Student: The target is a DUF5753 domain-containing protein from Streptosporangiaceae.

Target sequence: MAVLHPRRVAWEGARIFVVAAKSDAYPWLSENVGHYLGIMYQLQLSETRLRLQAETGAAAAETAYEEVGAWRARLDDLLDTHPGTASILTQLITETTARLP

Starting nanobody, numbered sequentially: QVQLVESGGGLVQAGGSLRLSCAASGRTISKYAMGWFRQAPGKEREIVGAISSSGAVTYYADSVRGRVTISRDYAQNTVYLQMNSLKPEDTAVYYCAANVLTPGSESYDRSPYDYWGQGTQVTVSS

Predicted starting complex, target first:
């Protein structure tokens, strides 16, 4: 398993979660977030999708940047309290990326 | 880094109502999803419901759907669980939690309790 600094895992996870939230990869990501991280993270990803779907154009881009920042904070906190989730997050990033165009 | 304190529990008759509070300190919880959980004697801890960081998305377990509402007060850094039409089956210790891994993952991380409160007892008599 590649060893990434926790901050890089959190940043990449945040970026990929937000990109995937409005994509065809969302059902797979949502299911696996719910399975491995639980309903509270799955519910938060659902909120991200709703926010992104509510906007178009420049507003959507700004909302995406805000959501990446929020997810980076959440994933930083997760890795601080549960360092063992780094490997799960890395796997989710890899699998989600493979499901994006 | 966040400390959670539940309050508002007590003894109530069936059909009654209670409002539980979860006050957070040490860090604002405005960026966190929040969940309410309960554990009856001899049973596994189970989720009651959850609310997203903005409050736009909620989840309620089937056993309480239609009888409970989760809300948040961002100024007071507090989350509430309003419970109505209480039944004896609702008797449990109720916990709030911020941004936790939910129990039921078989695999590995055993620190989900870092952001749990101490709990508040709800007892529903018939």
């Amino acid at each position: 398993m590649a060893v990434l600094h926790p901050r890089r895992v959190a940043w990449e996870g945040a970026r990929i979660f937000v990109v995937a939230a409005k994509s065809d990869a969302y059902p797979w990501l949502s299911e696996n977030v719910g399975h491995y991280l639980g309903i509270m993270y799955q519910l938060q990803l659902s909120e991200t999708r709703l926010r992104l779907q509510a906007e178009t154009g420049a507003a959507a881009a700004e909302t995406a940047y805000e959501e990446v920042g929020a997810w980076r904070a959440r994933l930083d906190d997760l890795l601080d309290t549960h360092p063992g989730t780094a490997s799960i997050l890395t796997q989710l990033i890899t699998e989600t990326t493979a499901r994006l165009p | 880094q966040v400390q959670l304190v539940e309050s508002g529990g007590g003894l109530v008759q069936a059909g009654g109502s209670l409002r539980l509070s979860c006050a957070a300190s040490g860090r604002t919880i405005s960026k966190y999803a929040m969940g309410w959980f309960r554990q009856a004697p001899g049973k596994e801890r189970e989720i009651v419901g959850a609310i997203s960081s903005s409050g736009a998305v909620t989840y309620y377990a089937d056993s309480v759907r239609g009888r409970v509402t989760i809300s948040r007060d961002y100024a007071q850094n507090t989350v509430y669980l309003q419970m109505n039409s209480l039944k004896p089956e609702d008797t449990a210790v109720y916990y709030c939690a911020a941004n936790v891994l939910t129990p039921g993952s078989e695999s590995y991380d055993r620190s989900p309790y870092d952001y749990w409160g101490q709990g508040t007892q709800v007892t529903v008599s018939s």

Tutor: Every structure and binding outcome here is computed, not measured.

Student: What does the nanobody mutant I51T+Y59W+N99G+S111W do?

Tutor: It is expected to enhance affinity and becomes the running best. W59 in CDR2 extends its contact from target I39 to L43, and W111 in CDR3 settles against target H82. G99 gives up side-chain packing against target Y41 but keeps the backbone hydrogen bond, while T51 still only grazes target L43. The larger rings may help, though no edit is isolated.

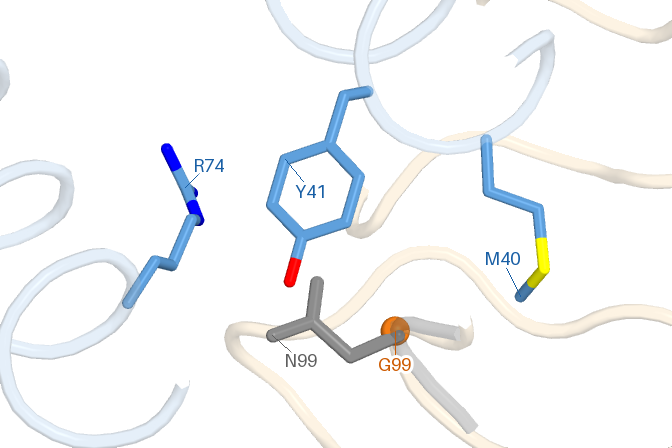
N99G near target M40, Y41 and R74, with the old side chain gray, the new orange and target residues blue. Only one of the repeated predictions is pictured each time, with dashes for its possible hydrogen bonds; the text follows the consensus of the predictions, so the two can differ.

Student: And A33P+G99N on top of that?

Tutor: The predicted effect is positive, so both edits carry forward. The restored N99 hydrogen-bonds to target Y41, D77 and the R74 backbone, which glycine has no side chain to do. In CDR1, P33 keeps the contact with target M40 and replaces a backbone hydrogen bond to Q44 with packing.

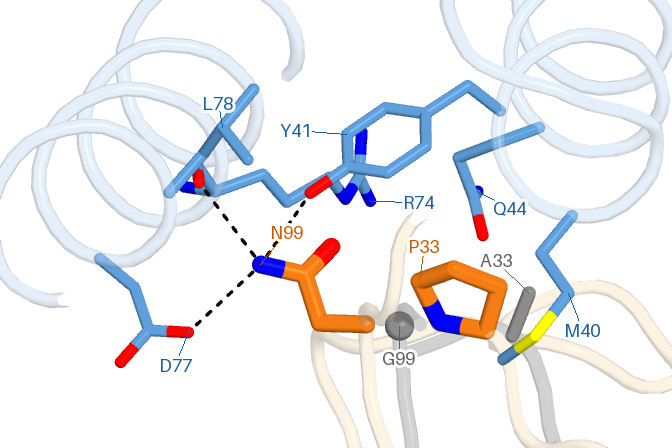
G99N and A33P among target M40, Y41, Q44, R74 and D77.

Student: What about K31Y+P33Q?

Tutor: This mutant is far less likely to bind, by the model, which cannot place it reliably. K31 bonded to target R74 through its backbone, which tyrosine could also do. I therefore suspect that glutamine fits poorly where P33 nestled against target M40 and Q44.

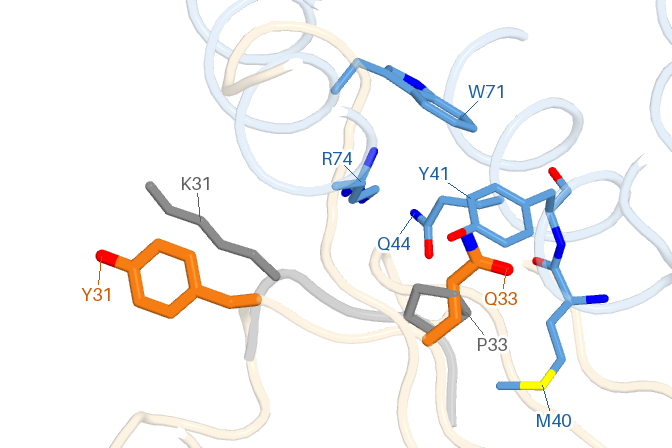
P33Q and K31Y overlaid on the earlier pose, near target M40, Q44 and R74.

Student: How does R27N+A50W fare?

Tutor: It is predicted to impair binding severely. N27 loses the salt bridge to target D77. A50 only brushed target M40 and L43, whereas W50 meets M40, Y41, Q44 and R74 in a different pose. The ring may be too large for the original arrangement.

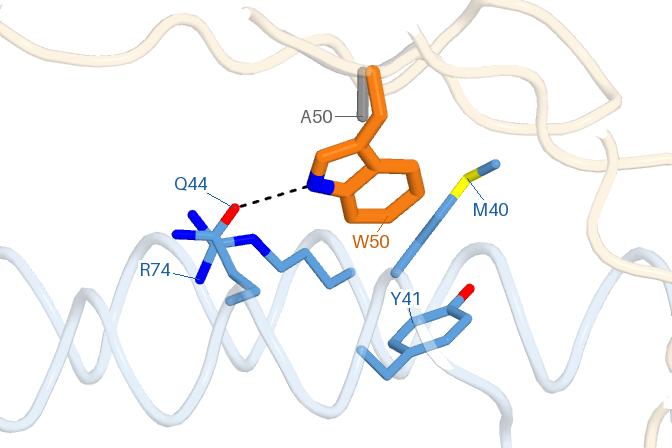
A50W by target M40, Y41, Q44 and R74, with the old binder overlaid on the new pose.

Student: S54Q+V100S?

Tutor: Expect sharply reduced affinity. Q54 trades serine's side-chain hydrogen bond to target E47 for packing against E47 and R51, and S100 loses valine's hydrophobic contact with target M40. The pose shifts, adding CDR2 backbone bonds to E47 but breaking CDR1 contacts with target R74 and D77.

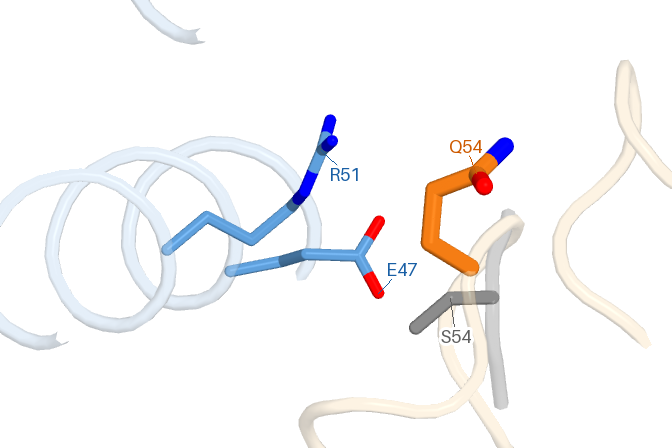
S54Q beside target E47 and R51.

Student: What happens with T51I+S54K?

Tutor: Binding is predicted to improve, making this the running best. K54 lies along target E47 and R51 and forms a salt bridge with E66, despite R51's nearby positive charge. The binder's G55 and A56 gain backbone hydrogen bonds to E47. Position 51 hardly meets the target either way, so lysine is the likelier contributor.

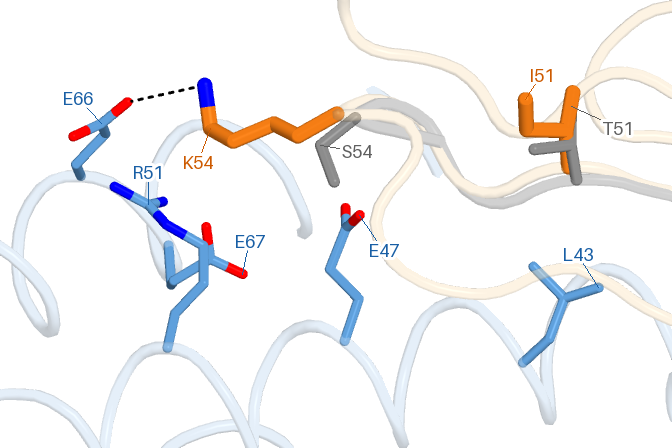
S54K and T51I near target L43, E47, R51 and E66.

Student: And G35M+V100F+T102W+Y113N?

Tutor: The predicted effect is negative. M35 gains contact with target M40 and N113 with T81, but F100 only skims M40. W102 loses threonine's hydrogen bonds to the target backbone at L37 and I39. The binder's F37 and L101 also lose packing, so the added bulk may unseat neighbours.

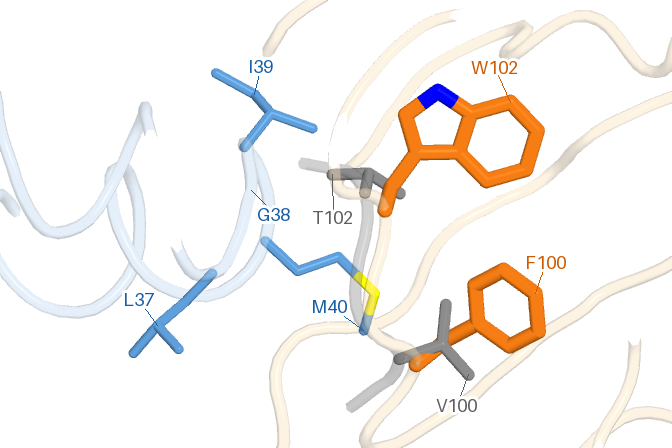
T102W and V100F near target L37, G38, I39 and M40.

Student: What of K54S+L101N+P103F+Y113S?

Tutor: It is expected to reduce affinity greatly. L101 lay against target L37, L78 and H82, a largely hydrophobic patch where polar N101 retains only L78. S54 loses the bridge to target E66, and the neighbouring backbone bonds to E47 disappear. F103 touches target Y36 as proline did, and position 113 has no steady contact.

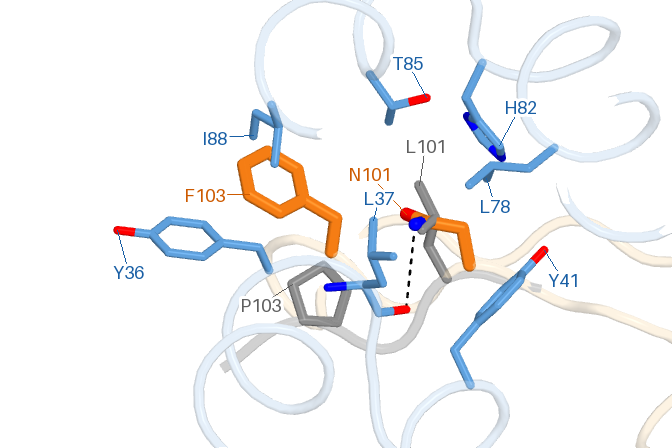
L101N and P103F near target Y36, L37, L78 and H82.

Student: G55P+A56L?

Tutor: Binding becomes much less likely, by the model, and no dependable pose emerges. Both original residues offered backbone hydrogen bonds to target E47. Proline lacks an amide hydrogen and restricts the backbone, and leucine adds bulk, so either might disrupt this turn.

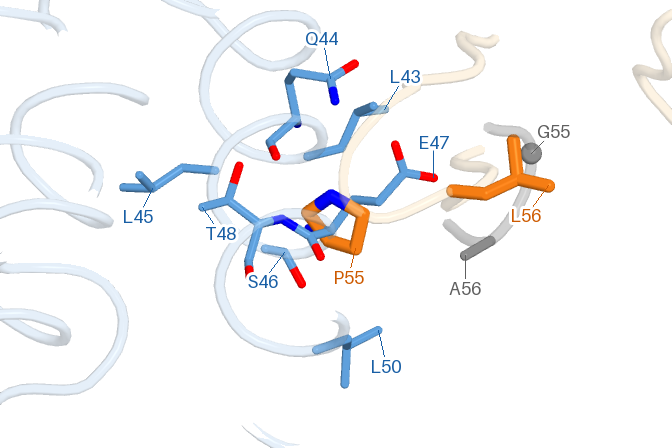
A56L and G55P overlaid on the earlier pose, near target L43, S46, E47 and L50.

Student: How about S53A+G104A?

Tutor: Predicted affinity is essentially unchanged, so the running best stands. A53 loses the hydroxyl's bonds to target Q44, E47 and R74, but its backbone bonds to Q44 and E47. A104 adds packing and a backbone bond with target H35. Either the hydroxyl is dispensable or the edits offset each other.

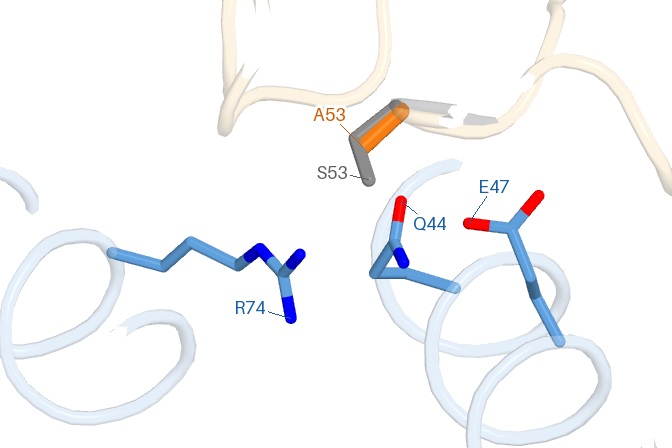
S53A beside target Q44, E47 and R74.

Student: And K31W+G104S?

Tutor: The predicted effect is neutral. W31 keeps the backbone bond to target R74 and adds contact with A70. S104 hydrogen-bonds to target H35, while the binder's V100 slips off M40. Position 31 apparently accepts a large ring, which strengthens my earlier suspicion of P33Q.

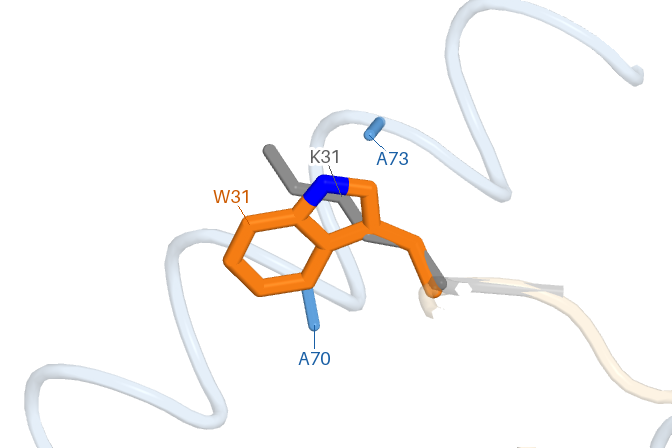
K31W near target A70 and A73.

Student: What does K54S+W59Y+T102N+Y113S do?

Tutor: It is predicted to impair binding. S54 again gives up target R51 and E66, and the binder's G55 loses its bond to E47. N102 keeps the backbone bond to target L37 but lacks threonine's bond to I39. Y59 still touches I39, and S113 remains out of steady contact. The lost bonds may share the cost.

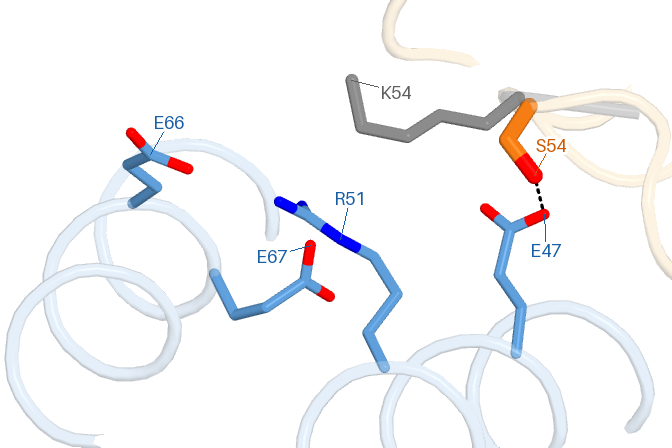
K54S near target E47, R51, E66 and E67.

Student: L101Y+G104A?

Tutor: This mutant is about as likely to bind, by the model. Y101 preserves leucine's contacts with target L37, L78 and H82 and reaches T85, while A104 bonds to the target's H35 backbone. The patch seems to accommodate a ring without rewarding it.

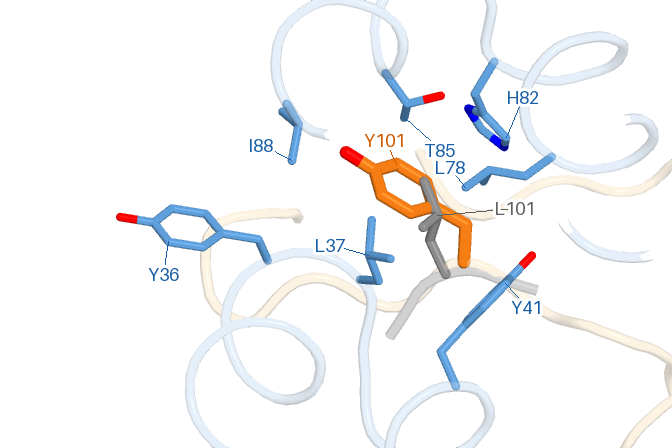
L101Y among target L37, L78, H82 and T85.

Student: What about S52E+K54V+A56Q+L101Q?

Tutor: The predicted effect is strongly negative, with no trustworthy placement. S52 hydrogen-bonded to target E47, so glutamate there would plausibly be repelled. V54 cannot form a salt bridge, Q56 enlarges a residue beside E47, and Q101 makes a hydrophobic contact polar. Their shares cannot be separated.

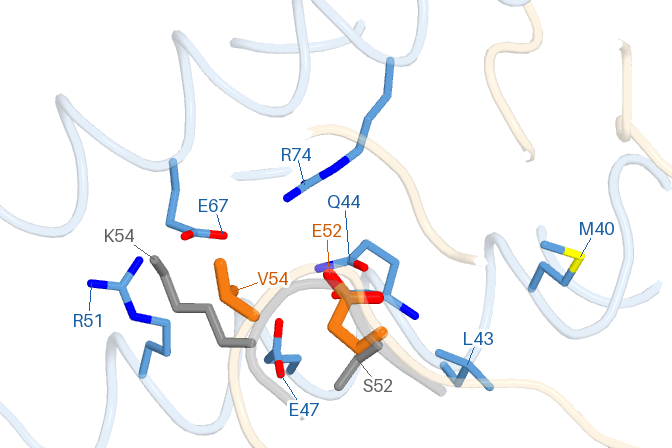
K54V and S52E overlaid on the earlier pose, near target L43, Q44, E47 and R51.

Student: And S53D+W59S?

Tutor: Affinity is expected to fall. D53 gains a salt bridge with target R74 but sits close to negatively charged E47, and the binder's K54 loses its bridge to E66. S59 still touches target I39, though with a much smaller side chain. Repulsion and thinner packing are both plausible causes.

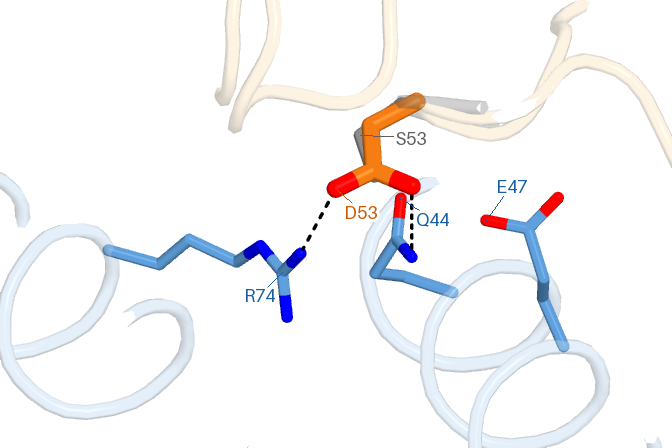
S53D beside target Q44, E47 and R74.

Student: How does K54H+L101M compare?

Tutor: The model predicts no real change in binding. H54 lacks the bridge to target E66 but still lies against E47 and R51, adding a side-chain hydrogen bond to E47. M101 covers leucine's patch plus target T85. So the salt bridge appears replaceable.

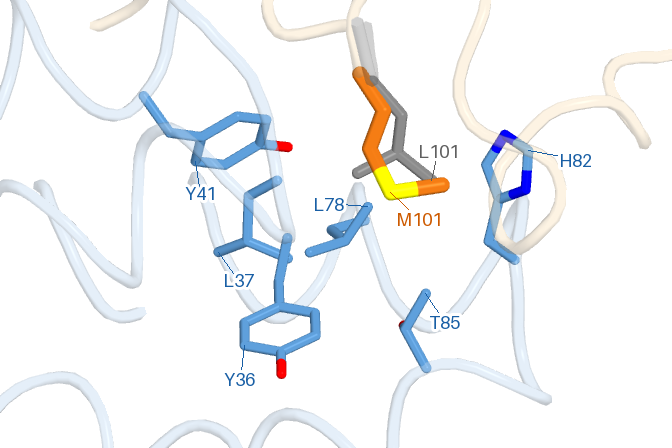
L101M among target L37, L78, H82 and T85.

Student: P33N+V100L?

Tutor: It is expected to reduce affinity drastically, and the model finds no convincing pose. P33 and V100 both rested on target M40. A polar amide and a longer side chain may fit badly there, although either edit alone could be responsible.

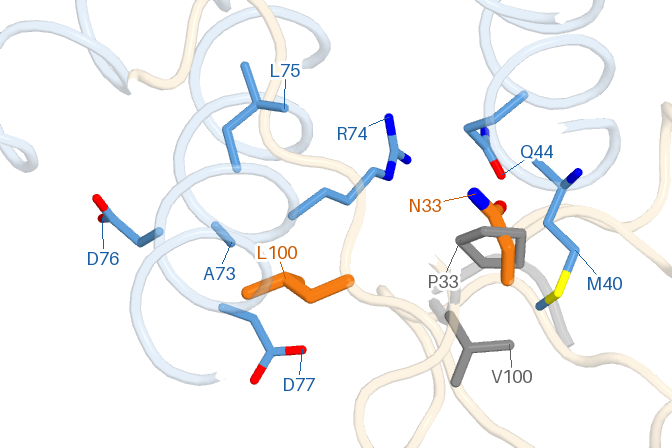
P33N and V100L overlaid on the earlier pose, near target M40, Q44 and R74.

Student: What happens with S52H+G55Y+V57I+Y113R?

Tutor: Predicted binding is heavily impaired, and the nanobody docks differently. Positions 52, 55 and 57 all leave target E47: H52 moves to Y41, Q44, R74 and D77, Y55 to D76, and I57 to A73. R113 makes no lasting contact. The enlarged CDR2 probably no longer fits around E47.

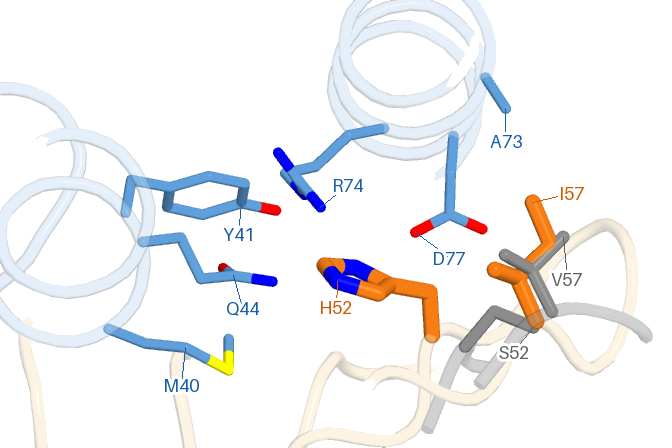
S52H and V57I near target Y41, Q44, A73, R74 and D77, with the old binder overlaid on the new pose.

Student: And G35K+G55D?

Tutor: This mutant is far less likely to bind, by the model, and its placement is uncertain. K35 would put a long, charged chain where glycine just grazed hydrophobic target M40. D55 would bring negative charge to a position that bonded to target E47. Either could be costly.

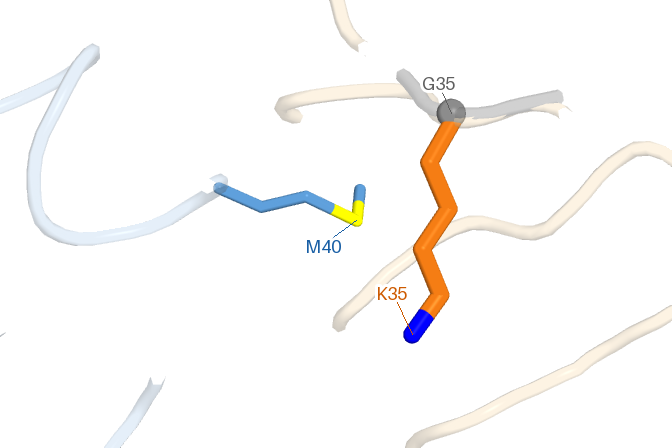
G35K overlaid on the earlier pose, beside target M40.

Student: Which design comes out best overall?

Tutor: The one reached with T51I+S54K, which is expected to enhance affinity greatly over the start. Since positions 51 and 99 reverted, its net edits are A33P+S54K+Y59W+S111W.

Final sequence: QVQLVESGGGLVQAGGSLRLSCAASGRTISKYPMGWFRQAPGKEREIVGAISSKGAVTWYADSVRGRVTISRDYAQNTVYLQMNSLKPEDTAVYYCAANVLTPGSESYDRWPYDYWGQGTQVTVSS

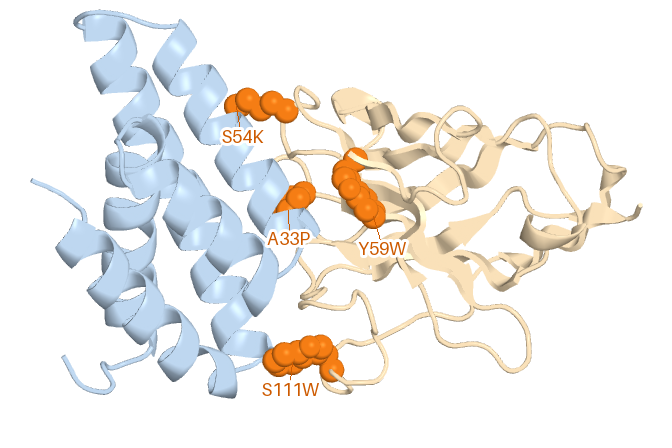
The final complex, with the target pale blue, the binder pale orange and side chains that differ from the start as orange spheres.

Student: What does this target want from a binder?

Tutor: The predictions favor a compact CDR2 that surrounds target E47 with hydrogen bonds, many from the backbone. That means small residues at binder positions 52, 53, 55 and 56, with lysine or histidine at 54. Around target M40 they favor the binder's P33 and V100, and beside target I39 its W59. In CDR3 they favor N99 against target Y41 and R74, T102 bonding to the target backbone, and leucine, methionine or tyrosine at 101 against target L37, L78 and H82. Binder positions 31 and 104 appear tolerant.

Judging from combined edits, they disfavor acidic residues near target E47, bulk at binder positions 50, 52, 55, 56 and 102, and polar amides at 33 or 101.